The binder covers a patch of MraZ, a transcriptional regulator from Chloroflexota, where a helix, neighbouring strands and loops mix nonpolar, polar and acidic side chains. It is a 93-residue minibinder that meets this surface with its second and third helices. Every structure and effect here is a prediction, and none rests on a binding measurement.

Target: MFVGRTEHVLDSKGRLTIPSRYRTALAPGGMVTRGMGDYLIVLPLSEWQGLAERLQDKPMLTDLAIGELRRWLYAEAADVELDTQGRFILPPDLRAFASITDSVTVAGVGTHLELWAPTLWQDRRAHLMQDNEMTSLFRALSI

Starting binder: SLVEGIKSFRELLEAARRFLREIREAAREDGDDSPDFRQFLRLFRMFLRNVRRRAERGDEDEEVLQAYLSVFEKFIRNFERRRRRARRRRAAQ

Backbone model:
């Protein structure tokens, strides 16, 4: 279970230290790629395998839509292989996509991690607090 | 099953190497060179590298080993599912 938020600083080689509570799930490997906004997602191999199966089994999506989604997710994806200290190199191109320079907000979102530039995380949070969409979603879940 | 009885990273490495040989043989028999198969193989090779590193290090943390075994079981299931789809397509032709 990926939950909570922590703040990290990339080292001089661009390595991100994964919080220790997530290292068992990511130890066999993972993938990092672009999210649906200016952030990155880190999926353990178990979740990435499930994503690939779901993309093959979505009969309501057109071949064109599936192709665009695969292109978005797969073409820029990079391997996540943790070293003995729980670190992996965050590729420069992905850092540029997410506007990450030296600091990273790591957010657990249930099945995976999101990686954000800290200022963009704060902007997104502030925007959600002003938008009634979150209230409507809570009511839809009866909470 | 391939994961039954595996108690160490050395045993997992050996089982994973055998499975890689099975994957390659099946792909030749089925003529499978699709982008989805290439992605599956790339991910399995990454998994195999991580197993090898653990085996070389001598790290025998049981919780970590179980996480690897779970991932390996998923690779096996996904491969078997893929093969069943390929057989169904040939039978329908």
């Amino acid at each position: 279970m990926f939950v909570g938020r922590t703040e990290h600083v990339l080292d001089s080689k661009g390595r991100l230290t994964i919080p220790s509570r997530y290292r068992t799930a990511l130890a066999p490997g993972g993938m990092v790629t672009r999210g649906m906004g200016d952030y990155l997602i880190v999926l353990p191999l178990s979740e990435w395998q499930g994503l690939a199966e779901r993309l093959q089994d979505k009969p309501m999506l057109t071949d064109l839509a599936i192709g665009e989604l695969r292109r978005w997710l797969y073409a820029e994806a990079a391997d996540v292989e943790l070293d003995t200290q729980g670190r992996f190199i965050l590729p420069p191109d992905l850092r540029a996509f997410a506007s990450i320079t030296d600091s990273v907000t790591v957010a657990g979102v249930g099945t995976h991690l999101e990686l954000w530039a800290p200022t963009l995380w704060q902007d997104r949070r502030a925007h959600l607090m002003q938008d009634n969409e979150m209230t409507s979603l809570f009511r839809a879940l009866s909470i | 099953s391939l994961v039954e009885g595996i108690k160490s990273f050395r045993e997992l490495l050996e089982a994973a190497r055998r499975f890689l040989r099975e994957i390659r043989e099946a792909a030749r028999e089925d003529g499978d060179d699709s982008p989805d198969f290439r992605q599956f193989l790339r991910l399995f090779r990454m998994f195999l590298r991580n197993v090898r590193r653990r085996a070389e290090r001598g790290d025998e943390d049981e919780e970590v080993l179980q996480a690897y075994l779970s991932v390996f079981e998923k690779f096996i299931r996904n491969f078997e599912r893929r093969r069943r789809r390929a057989r169904r397509r040939r039978a329908a032709q």

Each mutant is built on the running best and compared with it. Swapped residues are always the binder's, and the partners they touch are the target's.

Suppose Ala67, which rests on Thr24 from the third helix, undergoes the swap Ala67→Gly. Is that an upgrade? No, a predicted downgrade. Glycine makes no steady contact, and the binder's Glu63 and Phe47 lose Thr24 and Leu45, respectively. Removing the methyl group probably costs both packing and helix stability.

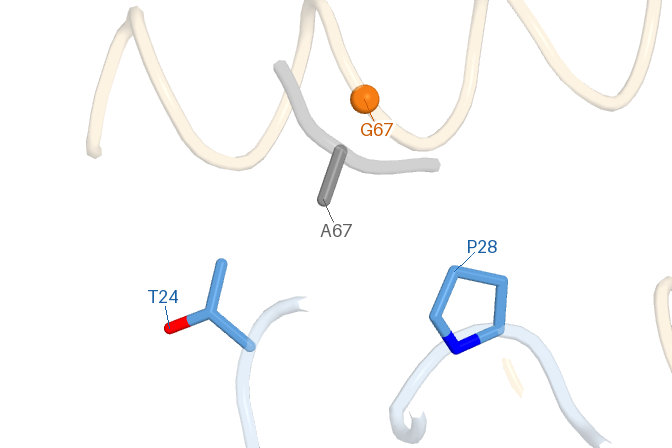
Ala67→Gly near Thr24 and Pro28, with the old side chain gray, the new one orange and target residues blue. Dashes in these pictures mark polar contacts in a single prediction; the description keeps to bonds found in a majority of the models.

Tyr68, on the same helix, lies against Ala27 and Pro28 and hydrogen-bonds to the Ala27 backbone. Would Tyr68→His make binding worse or better? Better, as modelled, and the swap is kept. Histidine touches both residues without the hydrogen bond, so the ring may matter more than the hydroxyl, though the contacts do not explain the gain.

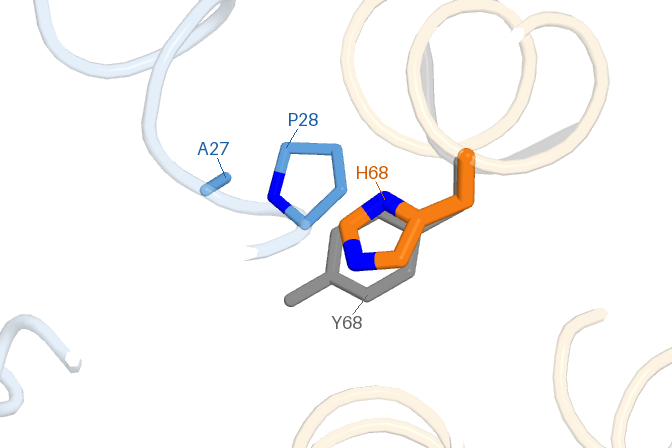
Tyr68→His beside Ala27 and Pro28.

Nearby Val64 only grazes Thr24 and Ala27. Is Val64→Thr better, worse or a tie? A predicted tie, so valine stays. Threonine is similar in shape and just as peripheral.

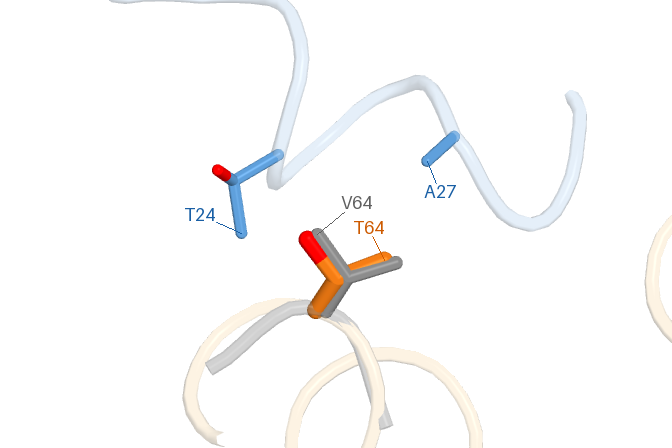
Val64→Thr near Thr24 and Ala27.

Lys74, on the third helix, leans on Ser46 and Gln49. Does the binder do worse after Lys74→Gln? No, it is predicted to bind better, and this becomes the running best. Glutamine keeps those contacts and hydrogen-bonds to Gln49 and the Ser46 backbone, while the binder's Asn78 also bonds to Gln49. An amide, able to donate and accept, seems to suit this uncharged polar spot.

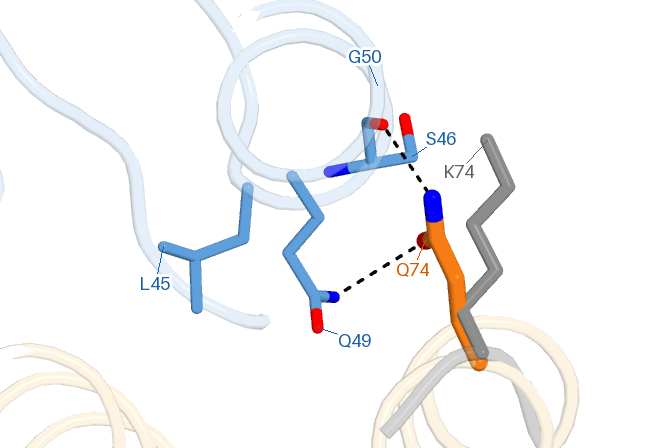
Lys74→Gln with Leu45, Ser46, Gln49 and Gly50.

Ala67 now just brushes Thr24 and Pro28. What happens to affinity with Ala67→Leu? Predicted affinity falls, although leucine settles against Thr24, Ala25 and Pro28. Since glycine also loses, alanine may be the size that best seats the helix.

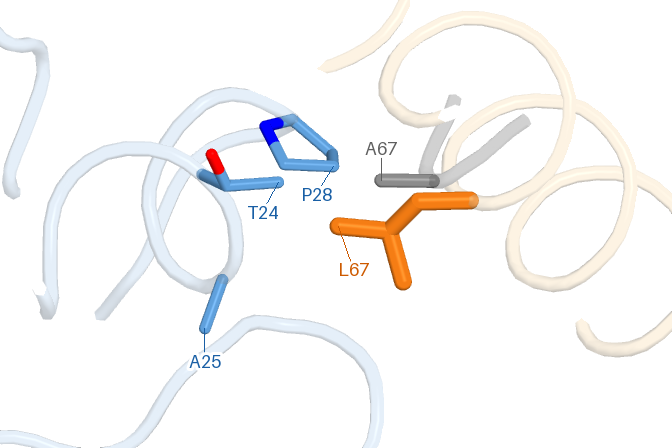
Ala67→Leu beside Thr24, Ala25 and Pro28.

Gln39, on the second helix, skims Met31 and Trp48. On the third, Leu65 has no steady partner and Val71 sits against Pro28 and Leu45. Where does a mutant with Gln39→Phe, Leu65→Arg and Val71→Asn stand? Ahead of the running best in the prediction, so all three carry forward.

Phe39 nestles among Met31, Trp48, Ala52 and the target's Tyr74, while Arg65 stays out of contact. Asn71 keeps Pro28, gives up Leu45, and hydrogen-bonds to Gln49 and the Ser46 backbone. Both the nonpolar burial and the new bonds plausibly help, but their shares cannot be separated.

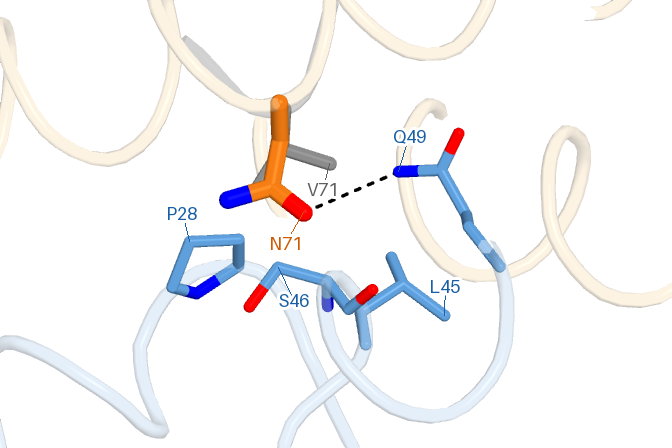
Val71→Asn with Pro28, Leu45, Ser46 and Gln49.

On the second helix, Met46 spans Gly29, Gly30, Met31, Asp79 and Glu81, and Arg53 forms a salt bridge with Glu81. On the third, Arg82 hydrogen-bonds to Gln56. Would Met46→Leu, Arg53→Lys and Arg82→Val together be an upgrade? No, more of a wash in the model, and none is kept. Leucine trades the glycines and Met31 for Leu45, lysine preserves the bridge, and valine hardly reaches Glu53. These sites seem tolerant, unless the effects cancel.

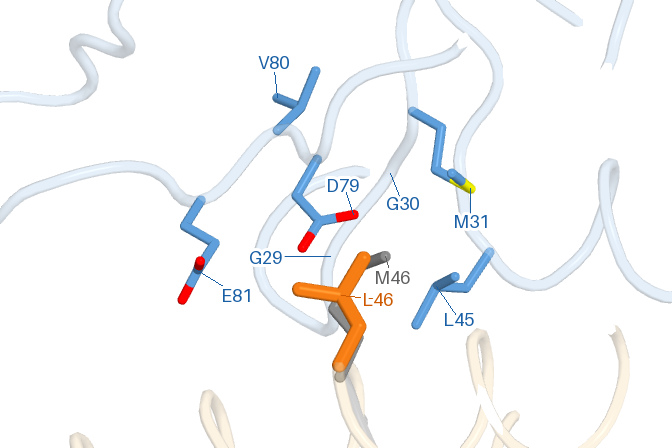
Met46→Leu near Gly29 to Met31, Leu45 and Asp79 to Glu81.

Arg42, on the second helix, touches Met31, bonds to the Ala77 backbone and pairs with Asp79. Gln74 bonds to Ser46 and Gln49, and Arg81, late in the third helix, pairs with Glu53. Would combining Arg42→Met, Gln74→Tyr and Arg81→Tyr make binding worse or better? Far worse, by prediction. Met42 retains only Met31, the new Tyr74 packs without hydrogen bonds, and Tyr81 scarcely meets Asp57. Losing so much polar pairing at once is the likely cause.

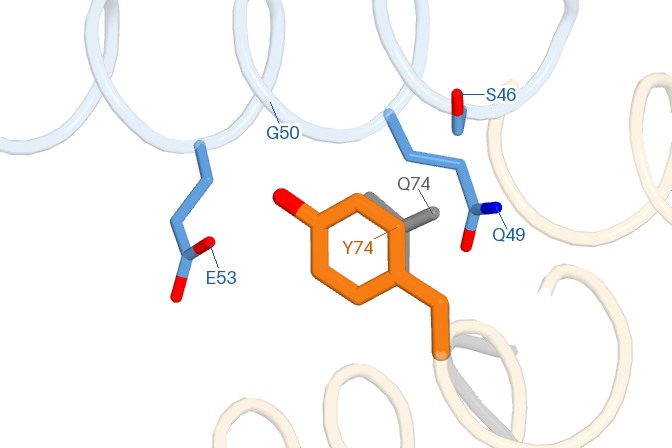
Gln74→Tyr with Ser46, Gln49, Gly50 and Glu53.

Phe75, on the third helix, covers Leu45 and Gln49, and its backbone bonds to Gln49. Does Phe75→Tyr count as better, worse or a tie? Worse, as computed. Tyrosine holds Gln49 but leaves Leu45, as does the binder's Phe47, and Asn71 loses Ser46. The hydroxyl probably fits poorly beside nonpolar Leu45 and shifts its neighbours.

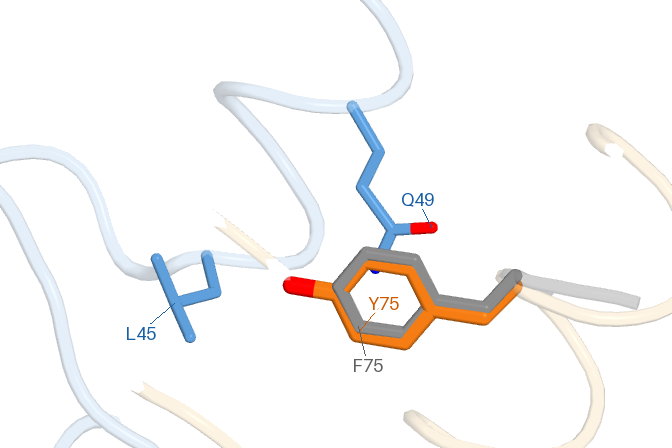
Phe75→Tyr beside Leu45 and Gln49.

Asp36, early in the second helix, touches Gln56 and forms a salt bridge with Arg70. Is the binder weaker after Asp36→Thr? No, it is expected to bind about the same, and aspartate stays. Threonine keeps only Gln56, suggesting that the bridge adds little.

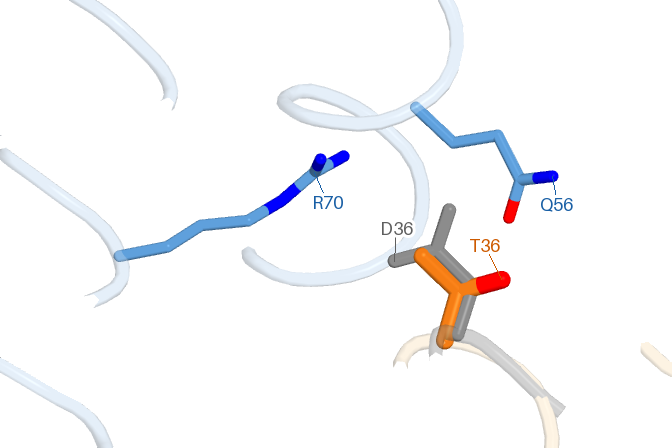
Asp36→Thr near Gln56 and Arg70.

Arg81 pairs with Glu53. What does Arg81→Leu do to affinity? Modelled affinity holds steady, and the swap is left behind. Leucine makes only glancing contact with Glu53, so this bridge also looks dispensable, perhaps because the binder's Arg85 pairs with the same glutamate.

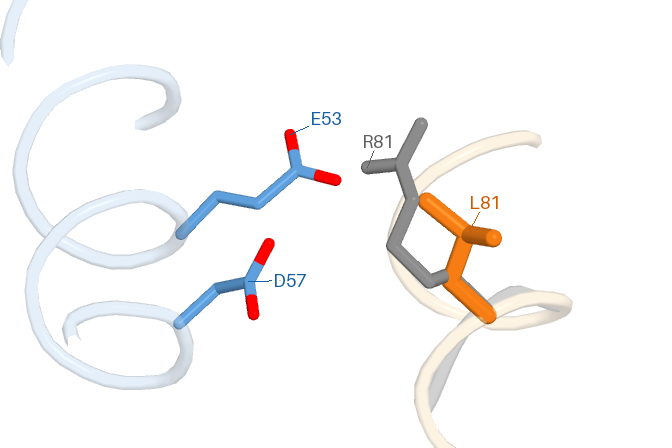
Arg81→Leu near Glu53 and Asp57.

Phe47, on the second helix, presses on Pro28 and Leu45. Where does Phe47→Leu stand against the running best? Level in the prediction, so phenylalanine remains. Leucine reaches both partners, suggesting that a nonpolar side chain suffices without a ring.

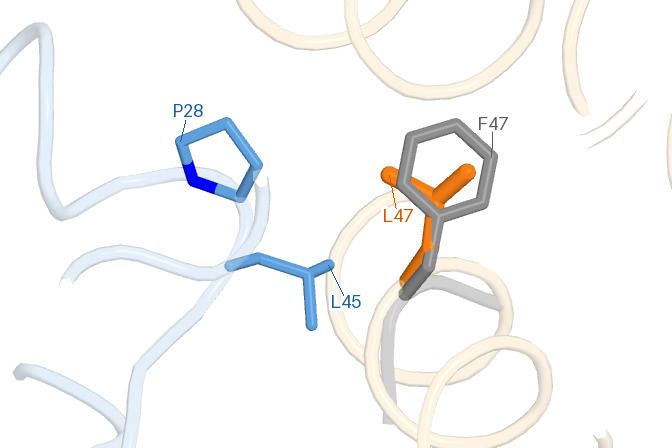
Phe47→Leu beside Pro28 and Leu45.

On the second helix, Arg49 bridges Asp79 and Glu81, and Arg54 just reaches Ala27. Gln74 bonds to Ser46 and Gln49. Suppose Arg49→Lys, Arg54→Ile and Gln74→Tyr come together. Is that an upgrade? No, a computed downgrade. Lysine pairs only with Glu81, and isoleucine has no steady contact. Tyrosine adds Gly50 but again lacks glutamine's hydrogen bonds, a loss that may contribute to both setbacks.

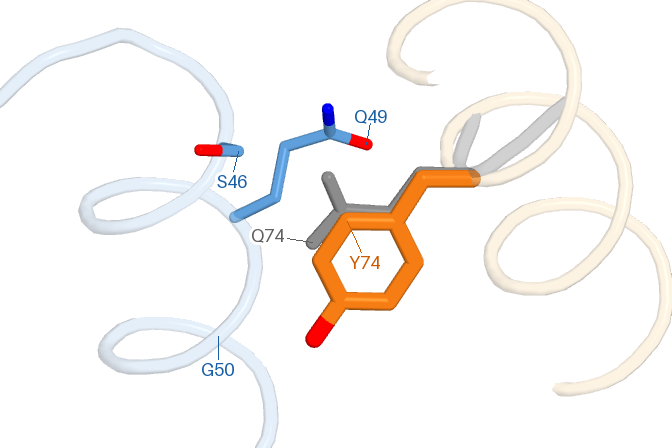
Gln74→Tyr with Ser46, Gln49 and Gly50.

Leu13, on the first helix, has no steady contact with the target. Would Leu13→Ala make binding worse or better? Neither, in the model, and leucine stays. Alanine likewise sits outside the interface, which probably explains the indifference.

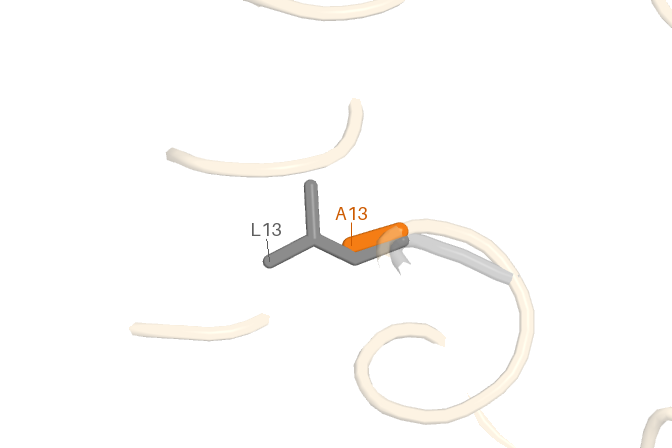
Leu13→Ala, with no target residue close enough to draw.

Arg57, on the second helix, rests on Thr84. On the third, Asn71 touches Pro28 and bonds to Ser46 and Gln49, while Asn78 bonds to Gln49 and touches Glu53. Is a mutant with Arg57→Tyr, Asn71→Trp and Asn78→Tyr better, worse or tied? Worse, by prediction.

Tyr57 keeps Thr84. Trp71 still bonds to Gln49 but leaves Pro28 and bonds to the backbone of Leu45 instead of Ser46, while Tyr78 exchanges Gln49 for Gln56. The binder's Leu43 loses Trp48 and Gln49, and Phe47 loses Pro28, so the bulky rings may be pushing the helices out of place.

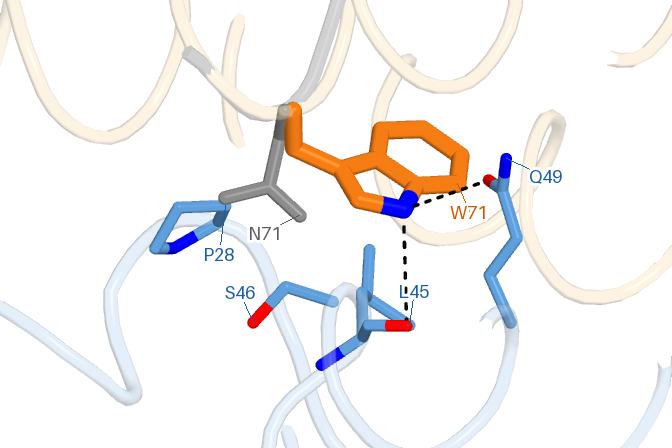
Asn71→Trp with Pro28, Leu45, Ser46 and Gln49.

Met46 stretches from Gly29 across to Glu81, Arg49 bridges Asp79 and Glu81, and Arg82 bonds to Gln56. Is the binder worse after Met46→Leu, Arg49→Trp and Arg82→Leu? Yes, it is predicted to bind worse. Leu46 touches just Leu45 and Asp79, Trp49 leans on Glu81 without a charge, and Leu82 grazes Gln56. The binder's Arg53 also loses its bridge. An earlier mutant tolerates changes at 46 and 82, making position 49 the main suspect, though it is never changed alone.

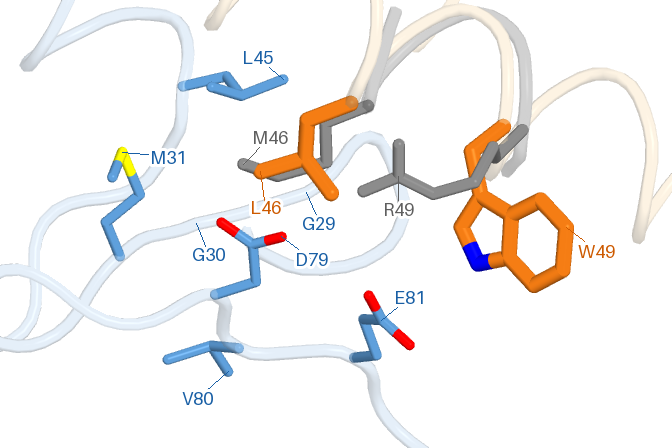
Met46→Leu and Arg49→Trp near Gly29 to Met31, Leu45 and Asp79 to Glu81.

Gln74, Phe75 and Asn78 all bond to Gln49, and they also touch Ser46, Leu45 and Glu53, respectively. What happens to affinity with Gln74→Asn, Phe75→His and Asn78→Glu? Computed affinity falls. The shorter Asn74 hardly reaches its partners, His75 keeps Gln49 but loses Leu45, and Glu78 brings a negative charge close to Glu53. Any of these could contribute.

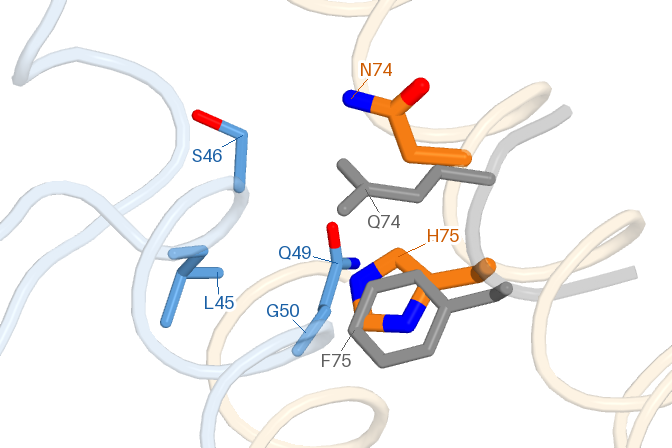
Gln74→Asn and Phe75→His with Leu45, Ser46, Gln49 and Gly50.

His68 lies on Ala27 and Pro28. Where does His68→Phe stand relative to the running best? Level, as predicted, so histidine stays. Phenylalanine covers the same residues, again suggesting that ring packing matters more here than polarity.

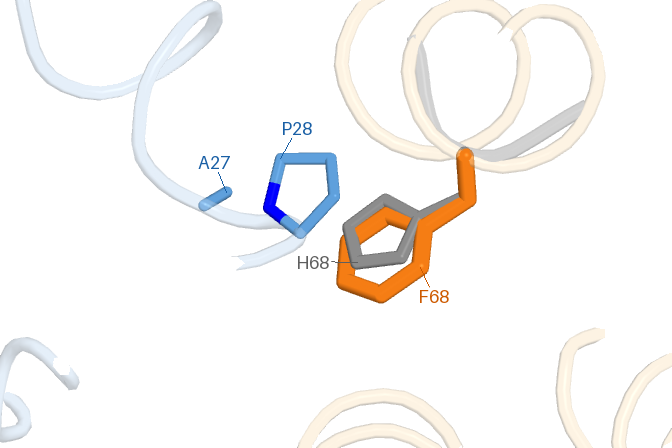
His68→Phe beside Ala27 and Pro28.

Asp36 touches Gln56 and pairs with Arg70. Would Asp36→Ser be an upgrade? No, a predicted wash, and it is not kept. Serine hydrogen-bonds to Gln56, while the binder's Arg82 stops doing so. As with threonine, the Arg70 bridge seems expendable.

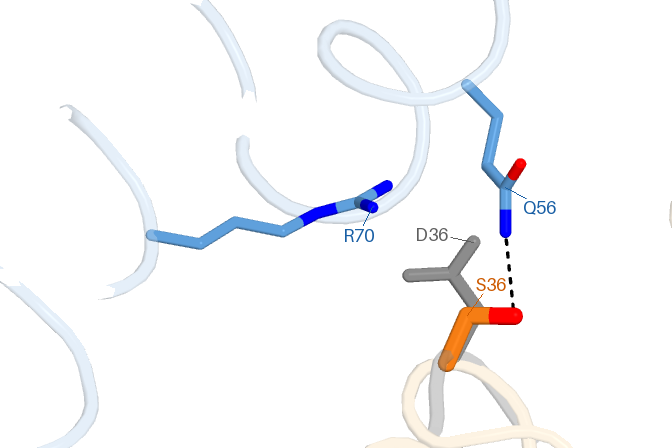
Asp36→Ser near Gln56 and Arg70.

The best design overall carries Gln39→Phe, Leu65→Arg, Tyr68→His, Val71→Asn and Lys74→Gln. It is predicted to bind far better than the start, with a confidently modelled interface.

Final binder: SLVEGIKSFRELLEAARRFLREIREAAREDGDDSPDFRFFLRLFRMFLRNVRRRAERGDEDEEVRQAHLSNFEQFIRNFERRRRRARRRRAAQ

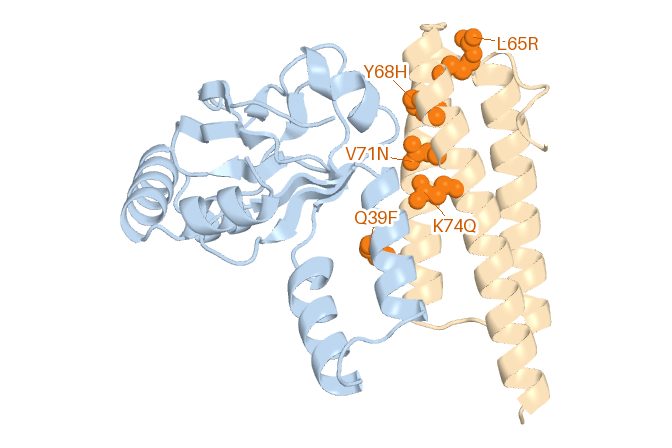
The final complex, with the target pale blue, the binder pale orange and side chains that differ from the start as orange spheres.

On this target, the predictions favor nonpolar packing flanked by well-matched polar groups. The binder's second helix places Phe39 against Met31 and Trp48, with Leu43 and Met46 alongside and phenylalanine or leucine at 47 over Pro28 and Leu45. Arginines at 42 and 49 face the acidic Asp79 and Glu81 patch. The third helix does best with alanine at 67, histidine or phenylalanine at 68, phenylalanine at 75 on Leu45, and the amides Asn71, Gln74 and Asn78 around Ser46 and Gln49. Of these amides, only Gln74 has support from a single swap, and the evidence for Phe39 and the arginines also comes from combined swaps.

Binder positions 13, 36, 64 and 81 tolerate the replacements tried. The predictions argue against glycine or leucine at 67 and a polar ring at 75. More tentatively, they discourage bulky aromatics in place of the amides, stripping positive charge from the acidic patch, and putting an acid next to the target's Glu53.